# Designing a nanobody against HigA2-like helix-turn-helix domain-containing protein

The target is HigA2-like helix-turn-helix domain-containing protein, from Gammaproteobacteria.

Target sequence: MNRVEGVSLVFQINFTVKPHKQKDMIHALMNHSGLMLSDLAVLIGFSIEKMRAVFLREDFFNEEEALKLVQCFCMAFGE

Starting nanobody: DVQLQESGGGLVQAGGSLRLSCAASGSISSFAMRGWWRQAPGKEREFVARIMMFIPDLLADSVKGRFTISIDSAENTLALQMNRLKPEDTAVYYCFAFRRKAYWGQGTQVTVSS

A model of the two together, with the target as the first chain:
Amino acid sequence: MNRVEGVSLVFQINFTVKPHKQKDMIHALMNHSGLMLSDLAVLIGFSIEKMRAVFLREDFFNEEEALKLVQCFCMAFGE
Amino acid sequence: DVQLQESGGGLVQAGGSLRLSCAASGSISSFAMRGWWRQAPGKEREFVARIMMFIPDLLADSVKGRFTISIDSAENTLALQMNRLKPEDTAVYYCFAFRRKAYWGQGTQVTVSS
């Protein structure tokens, strides 16, 4: 069914977001929301410490965390 | 542009309940991120609750078990049900929505007396 395929398309969004792209996605979310990094972390549901570490490229999100970031990004900027 | 307008604030005794509503001029269900922040006099803005598609609702630890966030699609509103209110819940409550850019309401005062 096309509706199932539409939902599947959302789940086909790339789960293997590379570490350098994770920072870029956070940056875009901050710039367009006007939220500080700490507020954005709370809104998405990440610890402020982890979010800051990923933003500074000192760490990266695991697969589950990266999926959440991608979902938020796609919902925020998708058509 | 989307406009957000809060309602339902007021004065209530400790232990009481209030229900805040946030009306949107566009479809509230179409936003990626929707939620409530609050700010007490002399304090920084504090996260209260948010609701997103595909991700479980999130509430601040200080309000878990007392507050509930929901979407009323028929009324096109974001709601915050506040039960067992405490004096420390006294603040201006702001509705927030985000899709491509952020939208903030003007705020509604909630005052909880002892």

The structures here are computed, and so are the outcomes: each is a modelled shift in binding, not one observed in an experiment.

## 1. R50I

Residues are numbered straight along each chain, not by an antibody scheme. The binder's R50 sits in CDR2. Its side chain hydrogen-bonds to the backbone of the target's L43 and I44, and it also rests against L43. What happens if this long, charged residue becomes isoleucine, which is greasy and has no side-chain hydrogen bonds to offer?

Result: the substitution is predicted to be damaging, by a plain margin, and R50 stays in the working design. The model does not place I50 reliably, so its new contacts cannot be read. A likely reason is that isoleucine can keep company with L43 but cannot replace the hydrogen bonds.

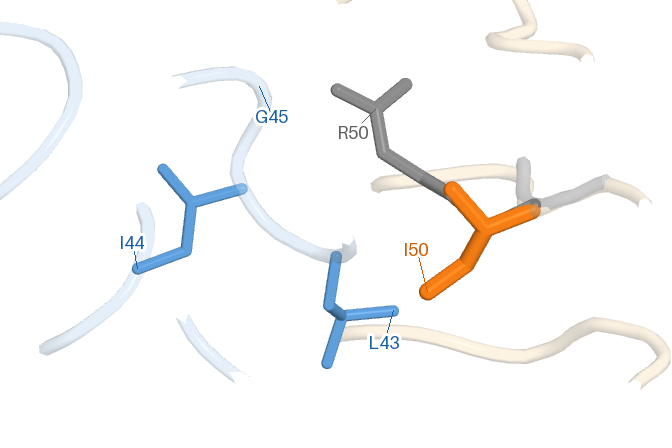
Close-up of R50I laid onto the earlier design's pose, with the old side chain in gray, the new one in orange and the target's L43, I44 and G45 in blue. Each close-up shows one of several predicted models, with close polar atoms joined by dashes; some don't hold up in repeat predictions, and the text doesn't count them.

## 2. R50L

The working design is still the starting nanobody, and R50 still bonds to the backbone of the target's L43 and I44. Leucine is also greasy, but its side chain branches one carbon further out than isoleucine's. Does that change of shape matter?

Result: a large predicted loss, so the substitution is dropped. L50 has no dependable position in the model. Leucine shares isoleucine's probable shortcoming, the lack of any hydrogen-bonding group. Why it fares worse than isoleucine is not something the contacts explain.

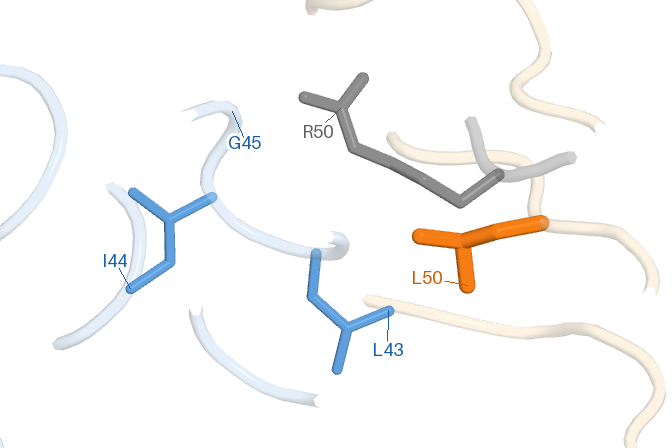
Close-up of R50L, with the target's L43, I44 and G45.

## 3. M33Q

M33 lies in CDR1, where it touches the target's L43 and C72. Glutamine is similar in length to methionine, but it ends in a polar amide. Can this spot accept a polar group?

Result: the modelled interaction gets much weaker, and M33 is kept. No trustworthy placement emerges for Q33. The amide probably pays a price for leaving water to sit beside a greasy residue such as L43, with no partner evident there.

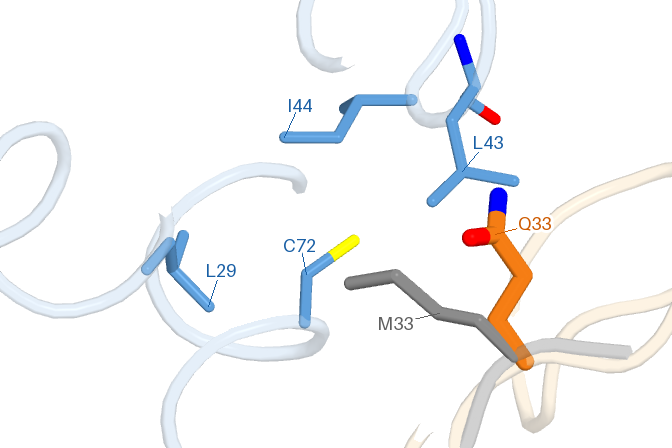
Close-up of M33Q laid onto the earlier design's pose, with the target's L29, L43, I44 and C72.

## 4. F96Y/F98S/R100F

This round changes three CDR3 positions at once. F96 touches the target's L35. F98 reaches L29, H32, S33, A76 and F77. R100 uses its own backbone to hydrogen-bond with H32 and with the backbone of A76, while its side chain bonds to the backbone of F77. The substitutions add a hydroxyl at 96, shrink 98 to a small polar residue, and swap charge for an aromatic ring at 100. How does the set fare?

Result: the combination is predicted to be damaging, though not among the steepest kinds of loss, and the working design is unchanged. None of the three new residues is placed with confidence. Losing the large ring at 98 may well contribute, since F98 has the most target neighbors of the three, but this round cannot divide the blame.

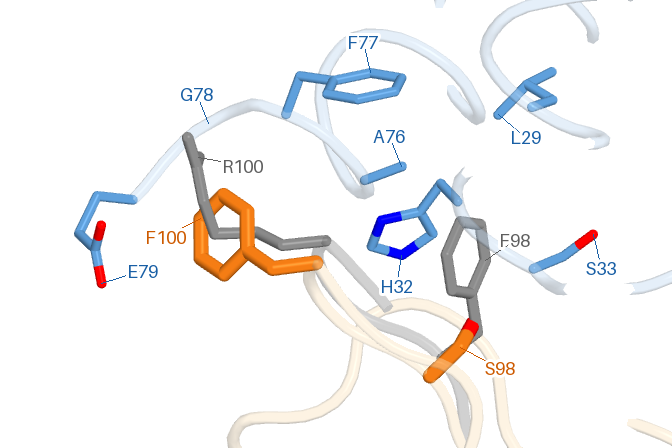
Close-up of R100F and F98S, with the target's L29, H32, S33, A76, F77, G78 and E79.

## 5. F98R

Now position 98 changes alone. In the working design, F98 still rests among the target's L29, H32, S33, A76 and F77. Arginine is long enough to reach far, but it brings a positive charge. Can reach stand in for an aromatic ring?

Result: no, according to the model, which gives a large predicted loss. F98 remains. R98 has no reliable pose, so no replacement contacts can be described. The likely trouble is a charged group put where the neighbors include the greasy L29, A76 and F77.

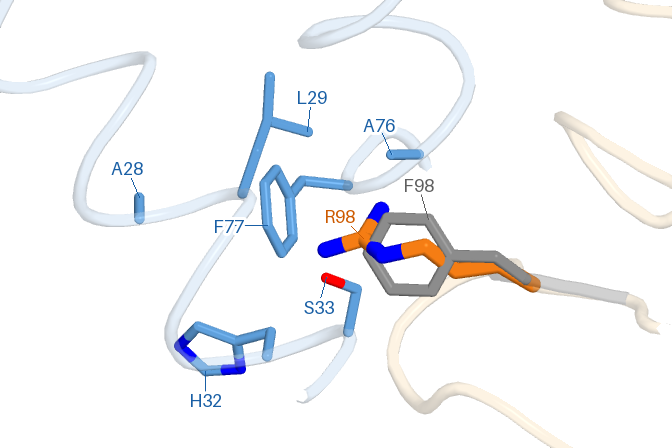
Close-up of F98R laid onto the earlier design's pose, with the target's A28, L29, H32, S33, A76 and F77.

## 6. M33I

Back to CDR1, where M33 touches the target's L43 and C72. Isoleucine is as greasy as methionine, but shorter and branched close to the backbone. Is that a fair exchange?

Result: the substitution is predicted to be strongly advantageous, and I33 joins the working design. I33 keeps L43 but gives up C72. Elsewhere, the binder's F47 now also meets L43 and its M53 meets M75, while the R100 side chain loses its bond to the backbone of F77. Isoleucine probably suits the spot because it stays nonpolar, unlike glutamine. The modest reshuffling of contacts does not fully account for so large a gain.

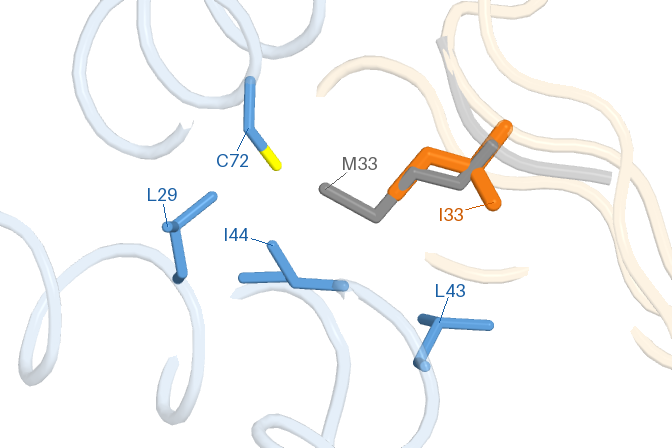
Close-up of M33I, with the target's L29, L43, I44 and C72.

## 7. R50Y

With I33 in place, R50 still hydrogen-bonds to the backbone of the target's L43 and I44 and lies against L43. Tyrosine offers something isoleucine and leucine lack: a hydroxyl that can hydrogen-bond, carried on a broad ring. Is that enough?

Result: a large predicted loss, and R50 stays. The model finds no dependable position for Y50. The ability to hydrogen-bond is apparently not sufficient by itself; tyrosine lacks arginine's charge and its several bonding groups, which may be what counts.

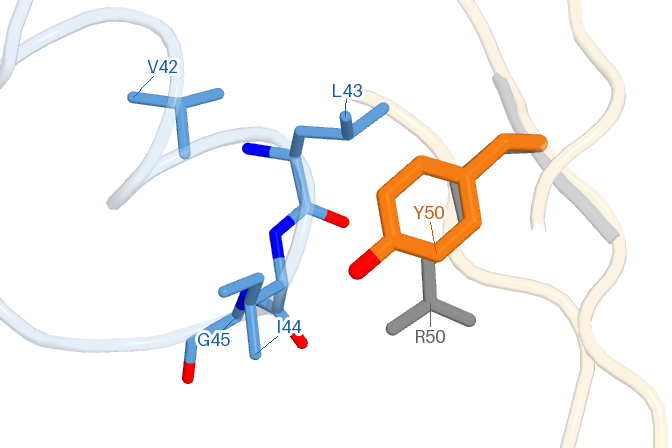
Close-up of R50Y laid onto the earlier design's pose, with the target's V42, L43, I44 and G45.

## 8. A32G/F96I/R99K

Three positions change together. A32, in CDR1, touches the target's M75 and A76. F96, in CDR3, now touches L43. R99, also in CDR3, uses its side chain to hydrogen-bond to the backbone of G78. The set removes a methyl group, replaces a ring with a smaller greasy side chain, and trades one positive charge for another. Does the interface absorb all three?

Result: the modelled interaction gets much weaker, and all three substitutions are set aside. None of the new residues has a reliable pose. Lost greasy surface at 32 and 96 is a possible cause, but nothing here separates it from the change at 99.

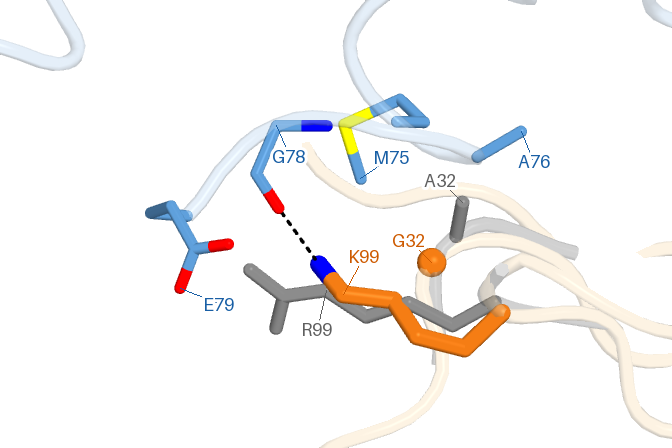
Close-up of R99K and A32G, with the target's M75, A76, G78 and E79.

## 9. F98L

F98 in the working design touches the target's L29, H32, S33 and A76. Serine and arginine have been tried here; leucine at least stays nonpolar. Is greasiness enough, or does the ring matter too?

Result: the substitution is predicted to be severely damaging, so F98 stays. L98 keeps only S33. The binder's F96 picks up L35, but A32 lets go of A76, and both W37 and F47 lose L43. Leucine is smaller than phenylalanine and has no flat ring, which probably leaves this site underfilled.

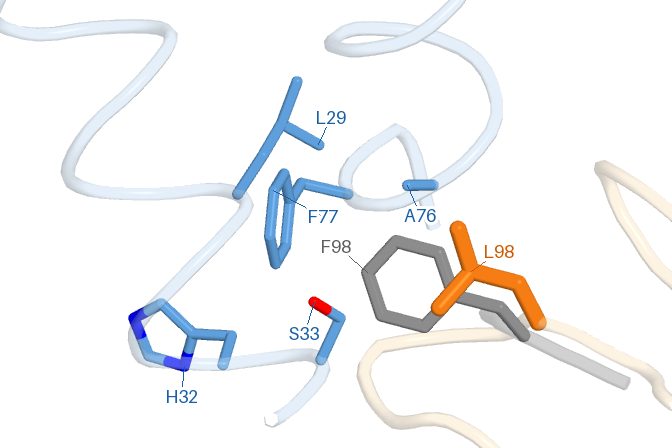
Close-up of F98L, with the target's L29, H32, S33, A76 and F77.

## 10. R50I/L58W/A102L

R50 holds the backbone of the target's L43 and I44. L58, also in CDR2, only grazes V42, L43, I44 and G45. A102, in CDR3, shares a backbone-to-backbone hydrogen bond with H32 and rests on S33. Can bulkier side chains at 58 and 102 make up for isoleucine at 50?

Result: they do not, in the model. The predicted loss is large, and the working design stands. No new residue is confidently placed. The missing arginine is a probable contributor, since R50I was also unfavorable alone, but the effects of W58 and L102 remain unknown.

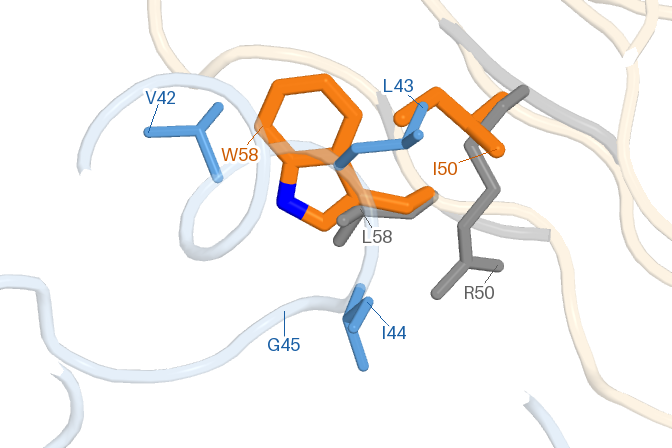
Close-up of R50I and L58W laid onto the earlier design's pose, with the target's V42, L43, I44 and G45.

## 11. M53G

M53, in CDR2, touches the target's M75. Glycine has no side chain at all, so this substitution asks a blunt question: how much does that contact contribute?

Result: the substitution is tolerated, with predicted binding about level, and M53 is retained. G53 makes no lasting contact with the target. The neighboring F54, however, now reaches Q71 and C72, which may offset what is lost.

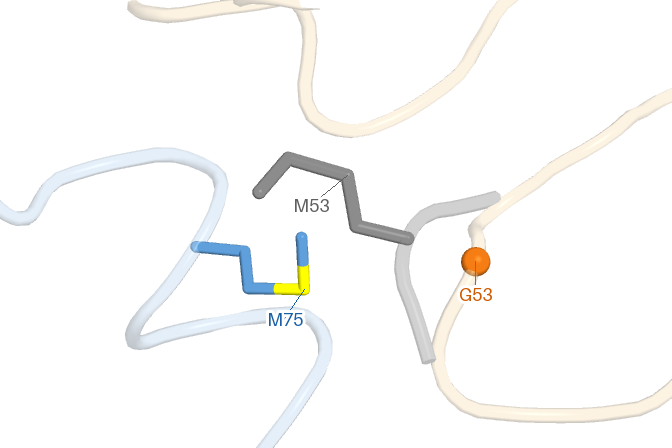
Close-up of M53G, with the target's M75.

## 12. A32V/I55F/F96I

A32 touches the target's M75 and A76, I55 in CDR2 lies along K68, and F96 touches L43. The set enlarges 32, puts a ring at 55 and removes one at 96. All three new residues are nonpolar. Does the redistribution work?

Result: a large predicted loss, and nothing is carried forward. The model is unsure where any of the three belongs. Valine may be too bulky for the place alanine occupies, but F96I has now appeared in two failing sets and could equally be involved.

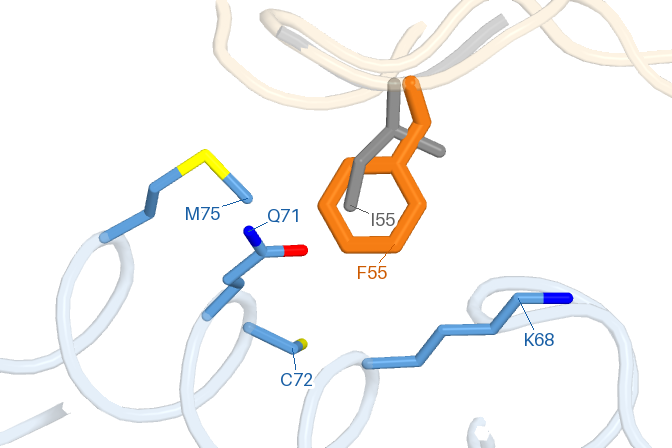
Close-up of I55F, with the target's K68, Q71, C72 and M75.

## 13. K101M

K101, in CDR3, only brushes the target's H32. Methionine has a similar length but no charge. Is the charge doing anything useful?

Result: little, it seems. The substitution is predicted to be neutral, and K101 stays. M101 brushes H32 just as lightly, while the R100 side chain regains its hydrogen bond to the backbone of F77. With so little contact before or after, an even outcome is unsurprising.

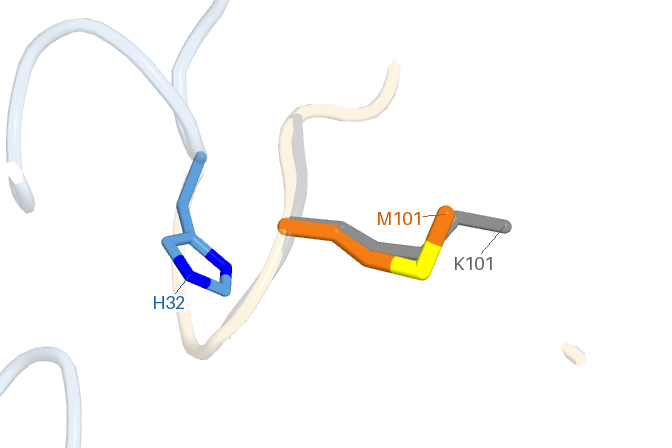
Close-up of K101M, with the target's H32.

## 14. R99K/R100Y/A102S

In the working design, the side chains of R99 and R100 both hydrogen-bond to the backbone of the target's G78. R100 also pairs backbone to backbone with A76, and A102 does the same with H32 while resting on S33. The set keeps a positive charge at 99, puts a ring with a hydroxyl at 100, and adds a small hydroxyl at 102. What does the trio do?

Result: a plain predicted gain, and all three join I33 in the working design. The K99 side chain bonds to the backbone of M75 and G78 and lies against A76. Y100 keeps its links to A76 and G78, adds a hydrogen bond from its own backbone to H32, and rests on F77. The S102 side chain bonds to the backbone of S33. Tyrosine plausibly suits position 100 because it is both aromatic and polar, but the gain belongs to the set, not to any one member.

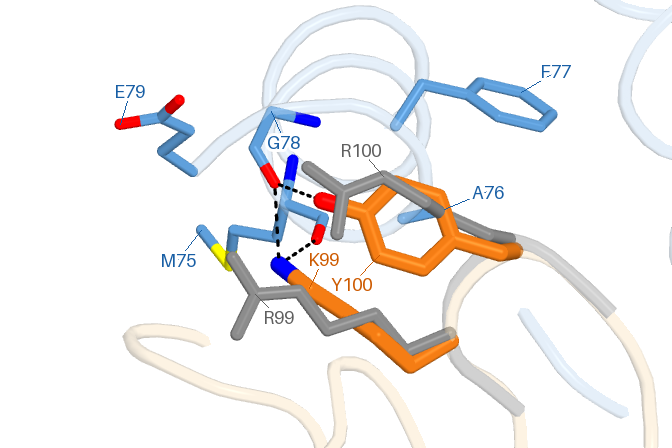
Close-up of R100Y and R99K, with the target's M75, A76, F77, G78 and E79.

## 15. R50Q/L58F/F98R

R50 still bonds to the backbone of the target's L43 and I44, L58 grazes the stretch from V42 to G45, and F98 touches L29, H32, S33 and A76. Glutamine is polar but neutral, phenylalanine enlarges 58, and arginine returns at 98. Does the improved CDR3 make these changes affordable?

Result: the modelled interaction gets far weaker, and the set is rejected. None of the three is placed reliably. The charge at 98 is a likely contributor, as F98R was also damaging alone; the shares of Q50 and F58 cannot be told apart.

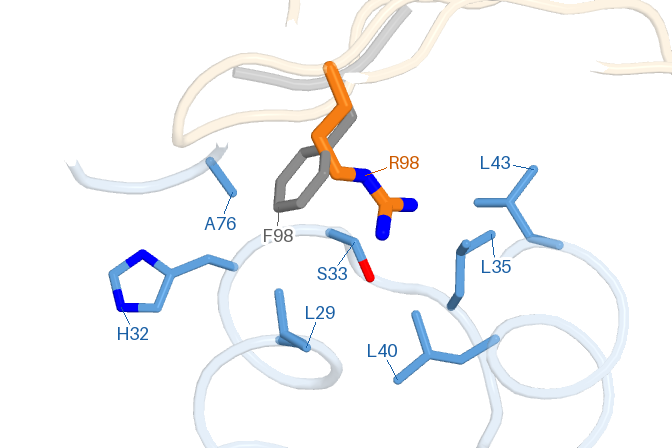
Close-up of F98R laid onto the earlier design's pose, with the target's L29, H32, S33, L35, L40, L43 and A76.

## 16. F54E

F54, in CDR2, touches the target's M75. Glutamate swaps a greasy ring for a negative charge. Elsewhere, putting a charge in place of phenylalanine has been costly. Is it costly here?

Result: the substitution is tolerated, with no meaningful predicted change, and F54 stays. E54 holds no persistent contact with the target. Since losing the touch on M75 costs so little, E54 is probably free to remain in water.

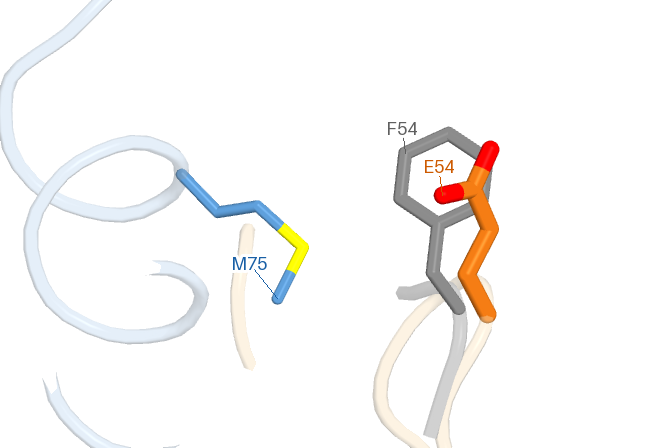
Close-up of F54E, with the target's M75.

## 17. S30R

S30, in CDR1, has no stable contact with the target. Arginine is much longer and positively charged. Can it reach out and find a partner?

Result: predicted binding is essentially unchanged, and S30 is kept. R30 finds no stable partner either, which fits the flat outcome: the extra length and charge appear to stay out of the interface.

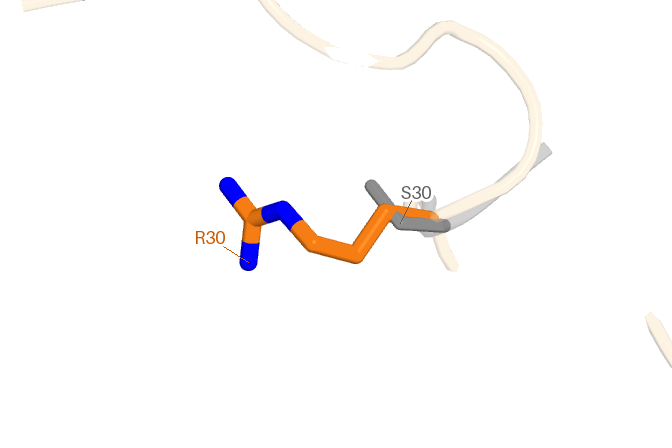
Close-up of S30R, where no target residue is close enough to be drawn.

## 18. M53G/K101R/S102A

M53 touches the target's M75, K101 brushes H32, and the S102 side chain bonds to the backbone of S33. The set strips 53 to glycine, keeps the positive charge at 101, and returns 102 to alanine. Does the working design depend on any of this?

Result: not visibly. The set is predicted to be neutral, and the working design is kept. G53 has no durable contact, but F54 again reaches Q71 and C72, and W37 meets L35. R101 still only brushes H32. A102 keeps S33 and recovers the backbone bond with H32. These new contacts may balance the lost ones, though small effects could also be canceling within the set.

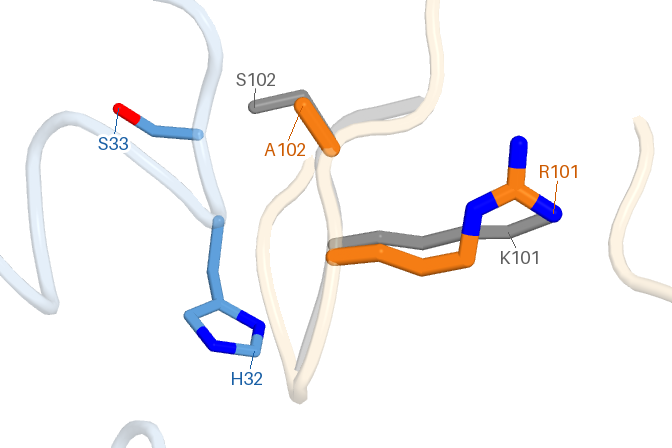
Close-up of S102A and K101R, with the target's H32 and S33.

## The design that stands at the end

The best design overall is the one reached in round 14, which carries M33I/R99K/R100Y/A102S. Its predicted binding is far stronger than the starting nanobody's.

Final nanobody: DVQLQESGGGLVQAGGSLRLSCAASGSISSFAIRGWWRQAPGKEREFVARIMMFIPDLLADSVKGRFTISIDSAENTLALQMNRLKPEDTAVYYCFAFKYKSYWGQGTQVTVSS

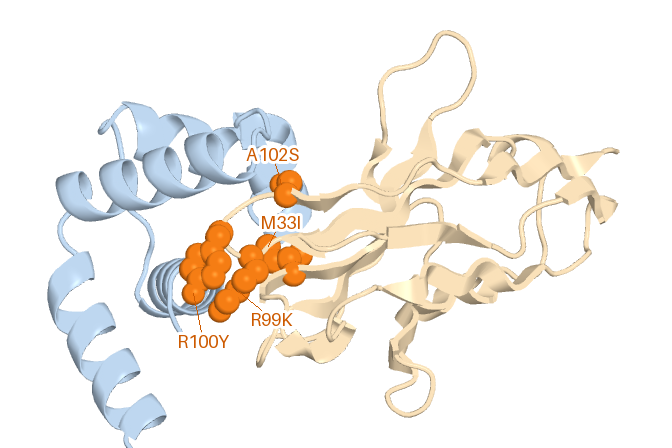
The whole final complex, with the target in pale blue, the binder in pale orange and the side chains that differ from the start as orange spheres.

## What this target wants from a binder

The predictions favor a greasy center with well-placed hydrogen bonds around it. At binder position 98, they favor phenylalanine, set among the target's L29, H32, S33 and A76. Leucine and arginine are each strongly unfavorable there alone, and serine appears only in a losing set. Avoid charge at this position, and avoid giving up the ring.

At position 50, arginine is favored, bonding to the backbone of L43 and I44. Isoleucine, leucine and tyrosine all lose on their own, and glutamine loses in company. At position 33, beside L43, the predictions favor a compact nonpolar side chain: isoleucine beats methionine, and glutamine does badly.

Along the stretch from M75 to G78, lysine at 99 and tyrosine at 100 work well together with serine at 102. Their separate contributions are unresolved, and the last round suggests that serine is not essential. Positions 32 and 96 call for caution: every set that alters them loses, but neither is tested alone.

The edge is more forgiving. Positions 30, 53, 54 and 101 each accept a substitution with little predicted effect, so they are reasonable places to adjust other properties. M53 and F54 are never changed together, however, and F54 may be covering for M53 when it is gone.